# Substitutions in a minibinder against molybdopterin converting factor subunit 1

The target is molybdopterin converting factor subunit 1 from Alicyclobacillus.

Target sequence: MQLRIALFANLREHFQTRELTLTVPNGTTVAQLLPILCEEYPEAKPSLEKVMVAVNQVLVPAQTVLQETDEIALLPPVGGGSPGLEENTRLRISPVPLVVEDAYRELEDVNHGGTVLFVGTVREWTRDRQTLYLSYEAYDPMALSQMHQIQQDVERQFPGITTLQWHRIGKLTPLDIAVICGASSPHRKQAFEAASLLIERLKKEVAIWKKEVYVDGDSVWQANAQSTDVDKI

Starting binder sequence: SEEEIEKEMEGIYEIVKEMYEDYKEYLKELRGLAENLLKEMEEAMKEKDLKKVYEIKQKLFNLFWIAEQEKVEEEANQ

Modelled complex:
């Protein structure tokens, strides 16, 4: 039987196509599909590790028998297909405390006379609620991709500027640093404008959310990117 | 407590619903899969199965990550 298999994300780049056609024995299961693909496309084997398989709009068990009429999709794994940002030390999602001096050092340039850092800390009081702690979560590959897009856009808007975006994840208590956004430039005005734009875009666009836990035991989850509380910036 | 578990699940659901609305145009042929996962999350919430809600959240986030890649590619081509 002949199967049509839709490809997504980095799989499209690797195979140079949006769809594969594959001939398999009748009665082939999902578990048998990936080995057949690895044999047909041996150079693709690293890209096919840990892919998820959807059949007819549902993630299915490995024993599922495939039919020629099935809509089949290969999906990269959670966190798979990272944008390859390992060398970009100016973008960071960190499970450990952020250090302001380290962020400053990352922005140093002998030709830049102006450096601006925005340092966002956990507040003890939000309106009438006393914060016990915050828990930040991020979807790292998505958050890093969005931060990279912001970096490119802002550095294009201000030629010659250097920018930084670091966000903490995990449990934070009052005064802990949640975020550092910074810019260094030849002249201070662009550094101020860029730092402001970085934190605005990061909070609006980046896939980071927080659980706010109050002293009275109540808690609220909020999307950091979807927050409408403009008074907090 | 049971109240704490329900608040946790409701918060997670609101986040993924909001992201679905933001990305639905970029999900393309994966939109039906995302909608089915949202429906599965609703059923898991009725059963108060927090572990399953978290598992479905991760699957939805993977789809939204794929949709973000599509969005970036389309915007780069304009």
């Amino acid at each position: 039987m002949q199967l049509r298999i839709a490809l997504f994300a980095n799989l499209r780049e690797h195979f140079q196509t949006r769809e594969l056609t594959l001939t398999v024995p009748n009665g082939t299961t999902v578990a048998q599909l990936l080995p057949i693909l690895c044999e047909e496309y041996p150079e693709a084997k690293p890209s096919l590790e840990k892919v998820m398989v959807a059949v007819n709009q549902v993630l299915v068990p490995a024993q599922t028998v495939l039919q020629e009429t099935d809509e089949i999709a290969l999906l990269p794994p959670v966190g798979g297909g990272s944008p390859g940002l390992e060398e970009n030390t100016r973008l960071r999602i960190s499970p450990v405390p952020l250090v302001v001096e380290d962020a400053y050092r990352e922005l140093e340039d002998v030709n830049h006379g102006g450096t601006v850092l925005f340092v966002g800390t956990v507040r003890e009081w939000t309106r009438d609620r006393q914060t016990l702690y915050l828990s930040y979560e991020a979807y790292d590959p998505m958050a890093l991709s969005q931060m990279h897009q912001i970096q490119q856009d802002v550095e294009r808007q201000f030629p010659g500027i250097t920018t930084l975006q670091w966000h903490r994840i995990g449990k934070l208590t009052p005064l802990d640093i949640a975020v550092i956004c910074g810019a260094s430039s030849p002249h201070r005005k662009q550094a101020f404008e860029a730092a402001s734009l970085l934190i605005e875009r990061l909070k609006k666009e980046v896939a980071i959310w927080k659980k706010e836990v109050y002293v009275d035991g109540d808690s609220v989850w909020q999307a950091n990117a979807q927050s409408t509380d403009v008074d907090k910036i | 407590s049971e109240e704490e578990i329900e608040k946790e699940m409701e918060g997670i659901y609101e986040i993924v619903k909001e992201m679905y609305e933001d990305y639905k145009e970029y999900l393309k042929e994966l939109r039906g899969l995302a909608e089915n996962l949202l429906k599965e999350m609703e059923e898991a919430m009725k059963e108060k199965d927090l572990k399953k809600v978290y598992e479905i959240k991760q699957k939805l986030f993977n789809l939204f990550w794929i949709a973000e890649q599509e969005k970036v590619e389309e915007e780069a081509n304009q």

All structures here are computed, so every effect on binding is a prediction rather than a measurement.

## 1. N62F, W65Y and E68Y

On binder helix 3, N62 touches target M52 and V78 and hydrogen-bonds to the P76 backbone. Binder W65 meets target A9, G80, P141 and M142, and binder E68 meets target Q146.

Computed binding is about the same, so the starting design remains the current lead. The pose shifts, and all three new rings find partners, including target L75, W209 and A223. Gains and losses may cancel.

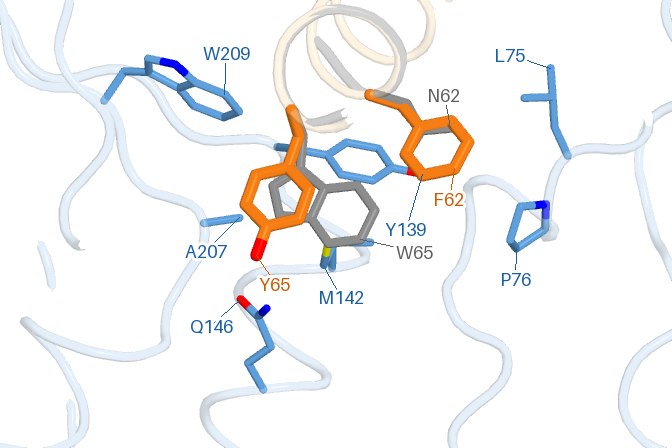
W65Y and N62F near target P76, Y139, M142 and W209, with the old binder laid onto the new pose (old side chains gray, new ones orange, target residues blue). In every panel, a dashed line is a polar contact in that particular model; some don't hold up in repeat predictions, and the text doesn't count them.

## 2. L30K and E68R

L30, on binder helix 2, rests against target F8 and L75, while binder E68 touches target Q146.

The mutant is predicted to bind more weakly and is dropped. Its placement is too uncertain to read contacts from. A charge in a nonpolar patch could be costly, but either substitution may be responsible.

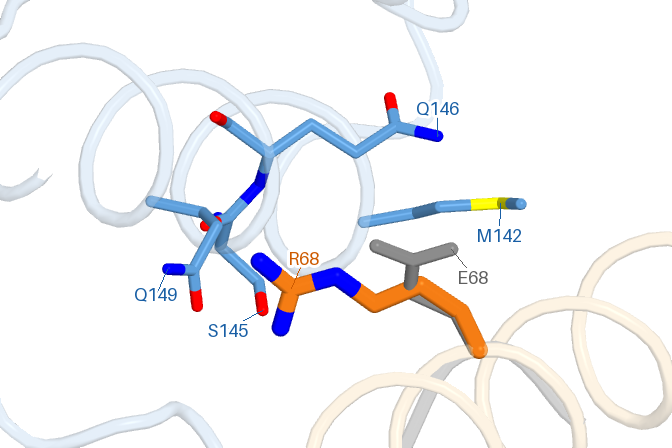
E68R near target M142, S145, Q146 and Q149, with the mutant laid onto the earlier pose.

## 3. Q58E and N62V

On binder helix 3, Q58 only grazes target Y139, and binder N62 lies among target M52, P76 and V78.

The modelled interface improves greatly, making this the current lead. Binder E58 reaches target V78, and V62 keeps the asparagine's three neighbours without its hydrogen bond. A small hydrophobic group plausibly suits these nonpolar surroundings, although the two effects cannot be separated.

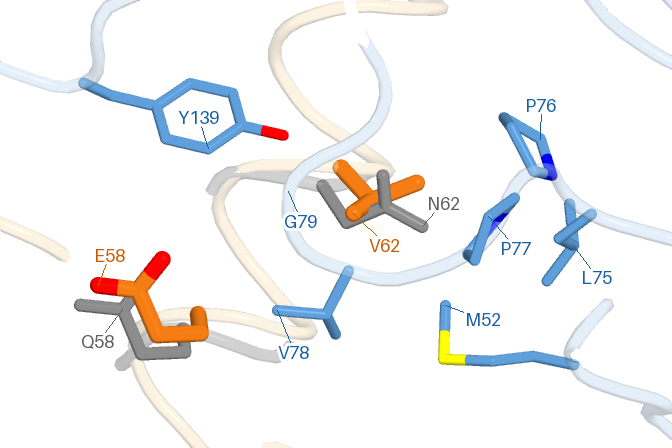
N62V and Q58E beside target M52, P76, V78 and Y139.

## 4. E29D and G32E

The binder's loop residue E29 touches target F8. Both it and G32, on helix 2, make backbone hydrogen bonds to target Q57.

Computed binding goes down, and the lead stands. Binder D29 loses target F8, and although binder E32 lies against target Q57, both hydrogen bonds disappear. This turn probably depends on a close backbone approach.

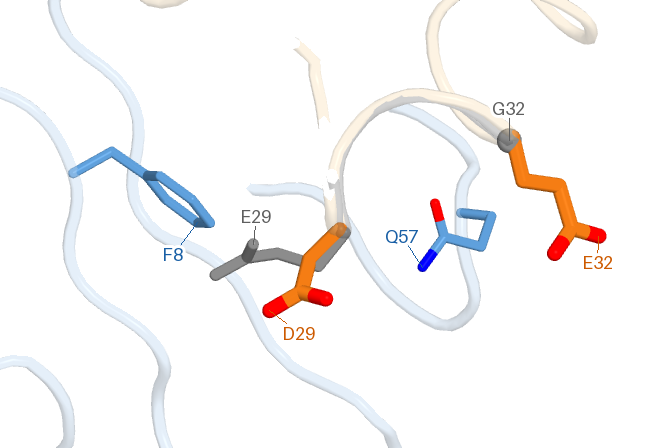
E29D and G32E near target F8 and Q57, with the old binder laid onto the new pose.

## 5. M19W, Y54F and K59D

M19, on binder helix 1, contacts target M142 and W209. On helix 3, Y54 brushes target E137, and binder K59 lies along target M52 and L59.

The modelled interface deteriorates, so none is kept. Binder W19 trades target W209 for A207, binder F54 has no stable partner, and binder D59 loses target M52. Reduced packing is a likely cause.

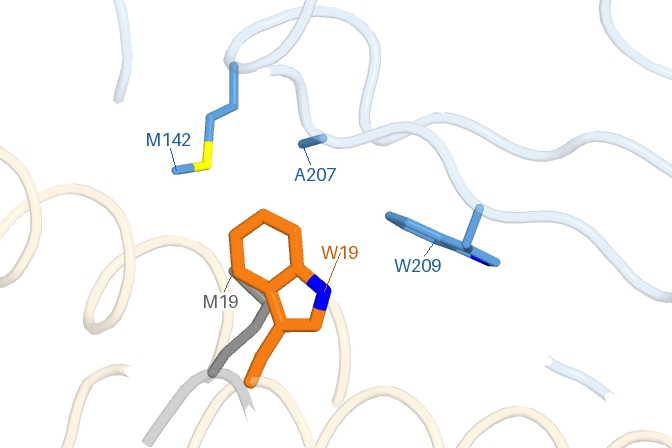
M19W beside target M142, A207 and W209.

## 6. E8D and K57A

E8, on binder helix 1, forms a salt bridge with target K211 and a hydrogen bond with W221. K57, on binder helix 3, pairs with target E137.

This mutant is predicted to bind more weakly and is set aside. Neither new residue holds a contact, and the pose moves. Aspartate may be too short for its partners, and alanine cannot form a salt bridge.

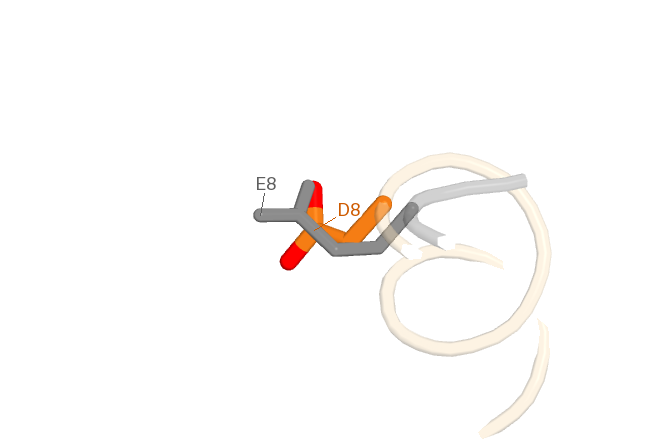
E8D with the old binder laid onto the new pose and no target residue close enough to draw.

## 7. K7Q, M19Y and E68W

On binder helix 1, K7 pairs with target D218, and binder M19 touches target M142 and W209. E68, on binder helix 3, meets target M142 and Q146.

Computed binding goes up sharply, and all three substitutions join the current lead. Binder Q7 hardly reaches the target, binder Y19 rests on target A207, and binder W68 spans target M142, S145, Q146 and Q149. The broad indole probably covers more of that helix, though its share of the gain is not isolated here.

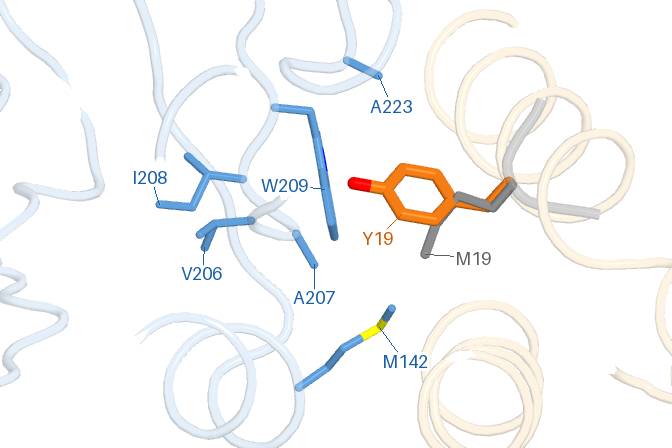
M19Y among target M142, A207, W209 and A223.

## 8. I15H

I15, on binder helix 1, nestles against target W209, W221, Q222 and A223.

With histidine, the modelled interface deteriorates, so isoleucine stays. H15 retains only target W209 and A223. A polar ring seems a poorer match for the two tryptophans than a branched aliphatic group.

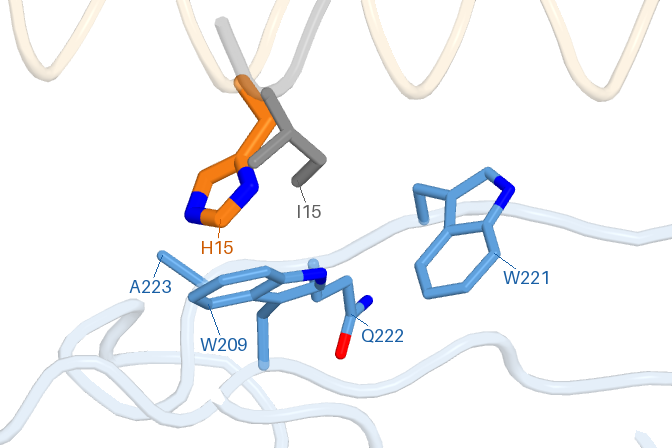
I15H beside target W209, W221, Q222 and A223.

## 9. W65H

W65, on binder helix 3, touches target P141 and M142 and hydrogen-bonds to S145.

The mutant is predicted to bind more tightly and becomes the current lead. H65 preserves those interactions and adds target G81. The smaller ring may fit better beside this glycine-rich loop while still offering a hydrogen-bonding nitrogen.

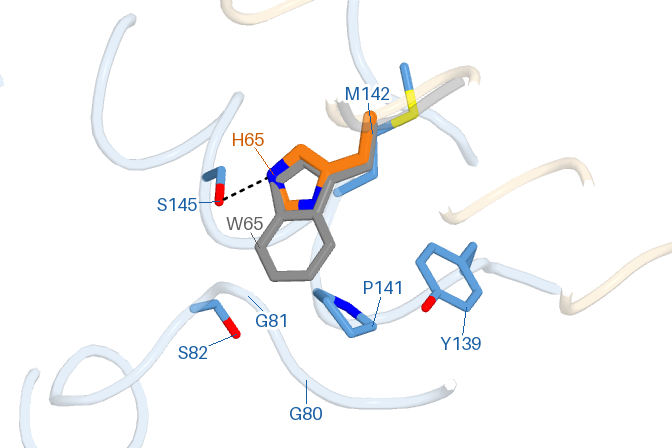
W65H near target G81, P141, M142 and S145.

## 10. Y19M, L33M and H65W

Binder Y19 touches target A207 and hydrogen-bonds to Q226. L33, on binder helix 2, contacts target A54, Q57, V58 and L59. Binder H65 sits between target G81 and the helix bearing S145.

Computed binding goes down steeply, and the lead is retained. The hydrogen bond to target Q226, two backbone bonds to Q57, and contacts with V58 and G81 are gone. Undoing W65H probably contributes, and the other substitutions may add to the cost.

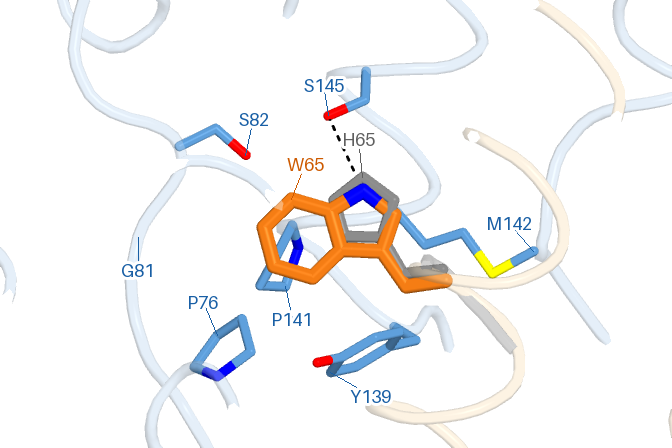
H65W beside target G81, Y139, P141, M142 and S145.

## 11. W68N

W68, on binder helix 3, covers target M142, S145, Q146 and Q149.

The asparagine mutant is predicted to bind more weakly and is discarded. N68 reaches only target M142, and binder H65 loses its hydrogen bond. A new bond from binder Y23 to target Q146 apparently cannot compensate, suggesting that tryptophan's breadth matters.

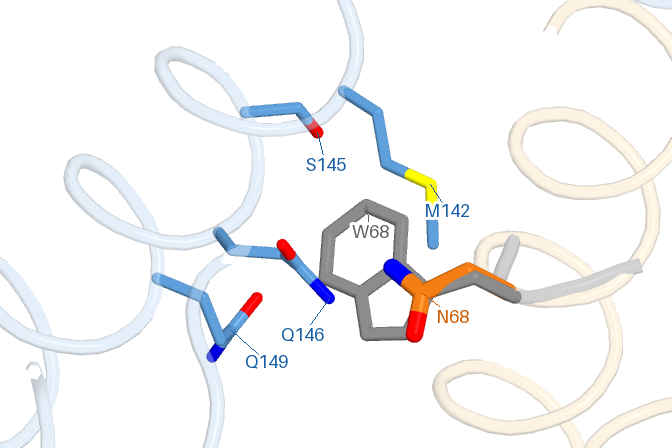
W68N facing target M142, S145, Q146 and Q149.

## 12. E29W

In the binder's loop, E29 touches target F8 and bonds through its backbone to target Q57.

Computed binding hardly changes, and E29 is kept. W29 gains target A54, A73 and a hydrogen bond to E71, but binder G32 and L33 lose their backbone bonds to target Q57. The added contacts may merely offset these losses.

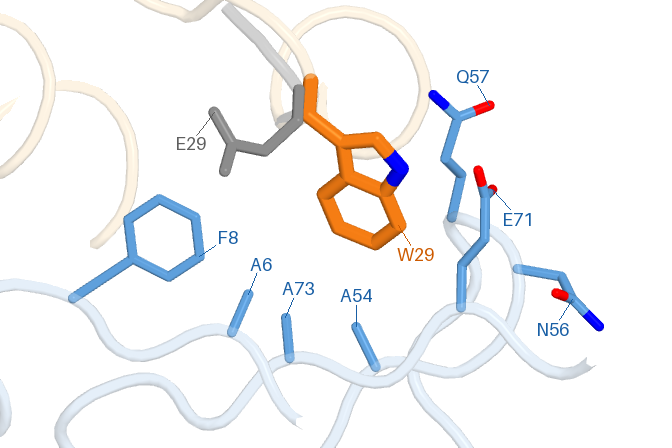
E29W near target F8, A54, Q57, E71 and A73.

## 13. I15Y, D22N and F61Y

On binder helix 1, I15 touches target W209 and W221, and binder D22 touches target Q226. F61, on binder helix 3, lies among target Y139, M142 and W209.

The modelled interface deteriorates severely, leaving the lead in place. Binder Y15 still meets both tryptophans, but N22 has no lasting contact and Y61 loses target M142. New hydroxyls may be poorly tolerated in nonpolar surroundings, though the contacts do not fully explain so large a drop.

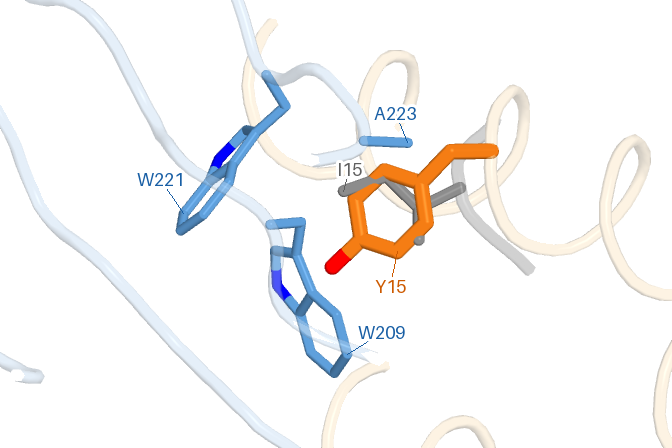
I15Y beside target W209, W221 and A223.

## 14. L33R

L33, on binder helix 2, fits against target A54, Q57, V58 and L59, with a backbone bond to Q57.

This mutant is predicted to bind far more weakly and is dropped. R33 forms a salt bridge with target E71, the pose shifts, and neighbouring binder residues lose contacts with target F8, L75 and Q57. The charge pair seems unable to replace a hydrophobic anchor.

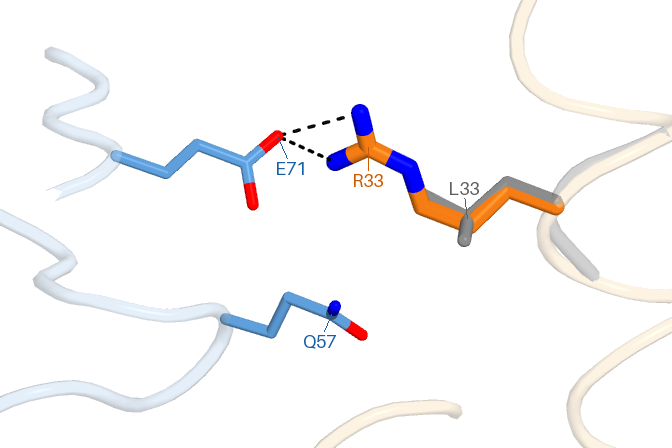
L33R near target Q57 and E71, with the old binder laid onto the new pose.

## 15. L33M, H65W and W68N

Binder L33 sits on the target patch around V58. Binder H65 and W68 share target M142 and S145, with the histidine also reaching G81.

Computed binding goes down by a wide margin, so nothing carries forward. Binder M33 exchanges target V58 for L75, binder W65 loses target G81 and S145, and binder N68 keeps only target M142. The comparisons at 65 and 68 alone both favor the lead's residues, so the costs probably accumulate.

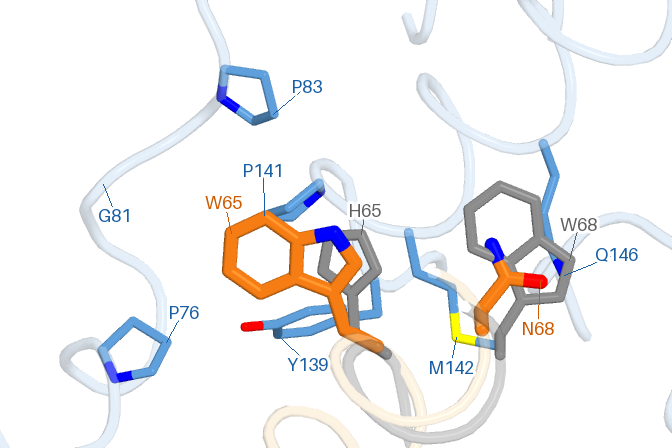
H65W and W68N near target P76, G81, P141, M142 and Q146.

## 16. L30N

L30, on binder helix 2, contacts target F8 and L75.

The modelled interface is about as good as before, and the lead keeps leucine. N30 holds target F8 but loses L75, suggesting that this contact matters little. Lost leucine packing alone is therefore unlikely to explain mutant 2.

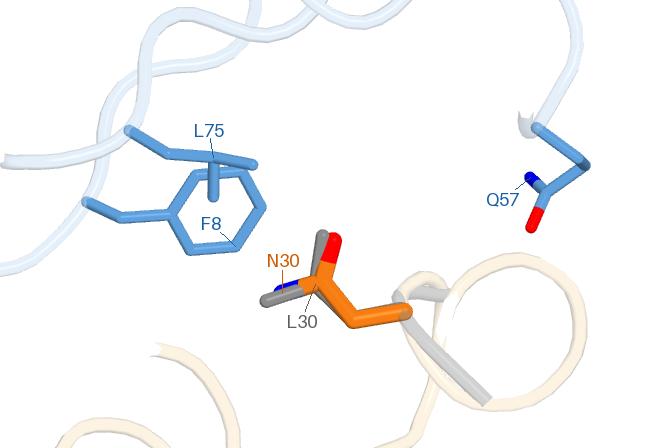
L30N beside target F8, Q57 and L75.

## 17. F61Y, H65W and W68Y

F61, H65 and W68 line binder helix 3. All touch target M142, and they also reach target W209, G81 and Q149, respectively.

The mutant is predicted to bind much more weakly and is not adopted. Binder Y61 loses target M142, binder W65 loses target G81 and the S145 bond, and binder Y68 misses target Q149. All three remain aromatic, so ring size and polarity appear to matter.

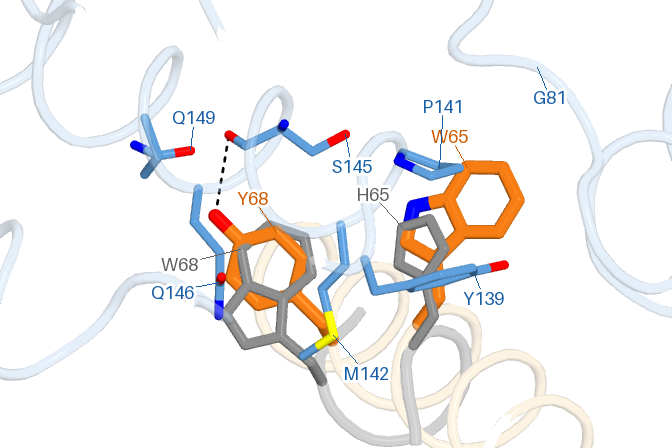
H65W and W68Y near target G81, M142, S145 and Q149.

## What this target wants from a binder

The best design is mutant 9, which carries K7Q, M19Y, Q58E, N62V, W65H and E68W and is predicted to bind far more tightly than the start.

Final binder sequence: SEEEIEQEMEGIYEIVKEYYEDYKEYLKELRGLAENLLKEMEEAMKEKDLKKVYEIKEKLFVLFHIAWQEKVEEEANQ

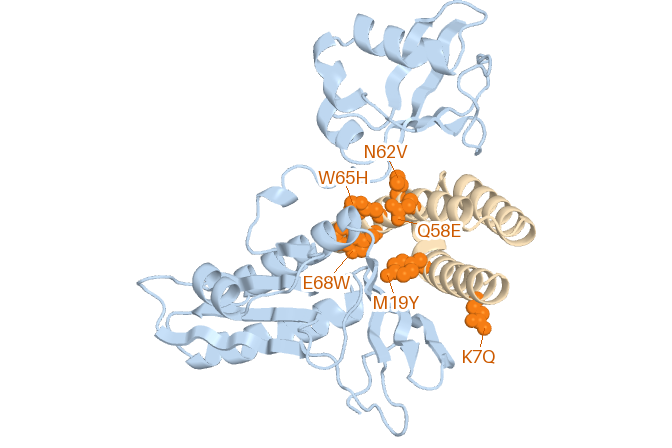
The final complex, with the target pale blue, the binder pale orange and side chains that differ from the start as orange spheres.

The predictions favor a binder whose helix 3 fits closely around target M142. Single substitutions support histidine at binder position 65, beside target G81 and S145, and a broad tryptophan at 68. Phenylalanine at 61, compact valine at 62, glutamate at 58 and, on helix 1, tyrosine at 19 are supported only by combined changes.

Aliphatic residues are favored on the other helices: binder I15 against target W209 and W221, and binder L33 against target A54, V58 and L59. It also appears useful to preserve the backbone bonds to target Q57 and the salt bridge from binder K57 to target E137. Binder positions 29 and 30 tolerate some change.

The predictions argue against arginine at 33, histidine at 15, tryptophan at 65 and a short polar side chain such as asparagine at 68. New contacts seem to bring little when they displace existing ones.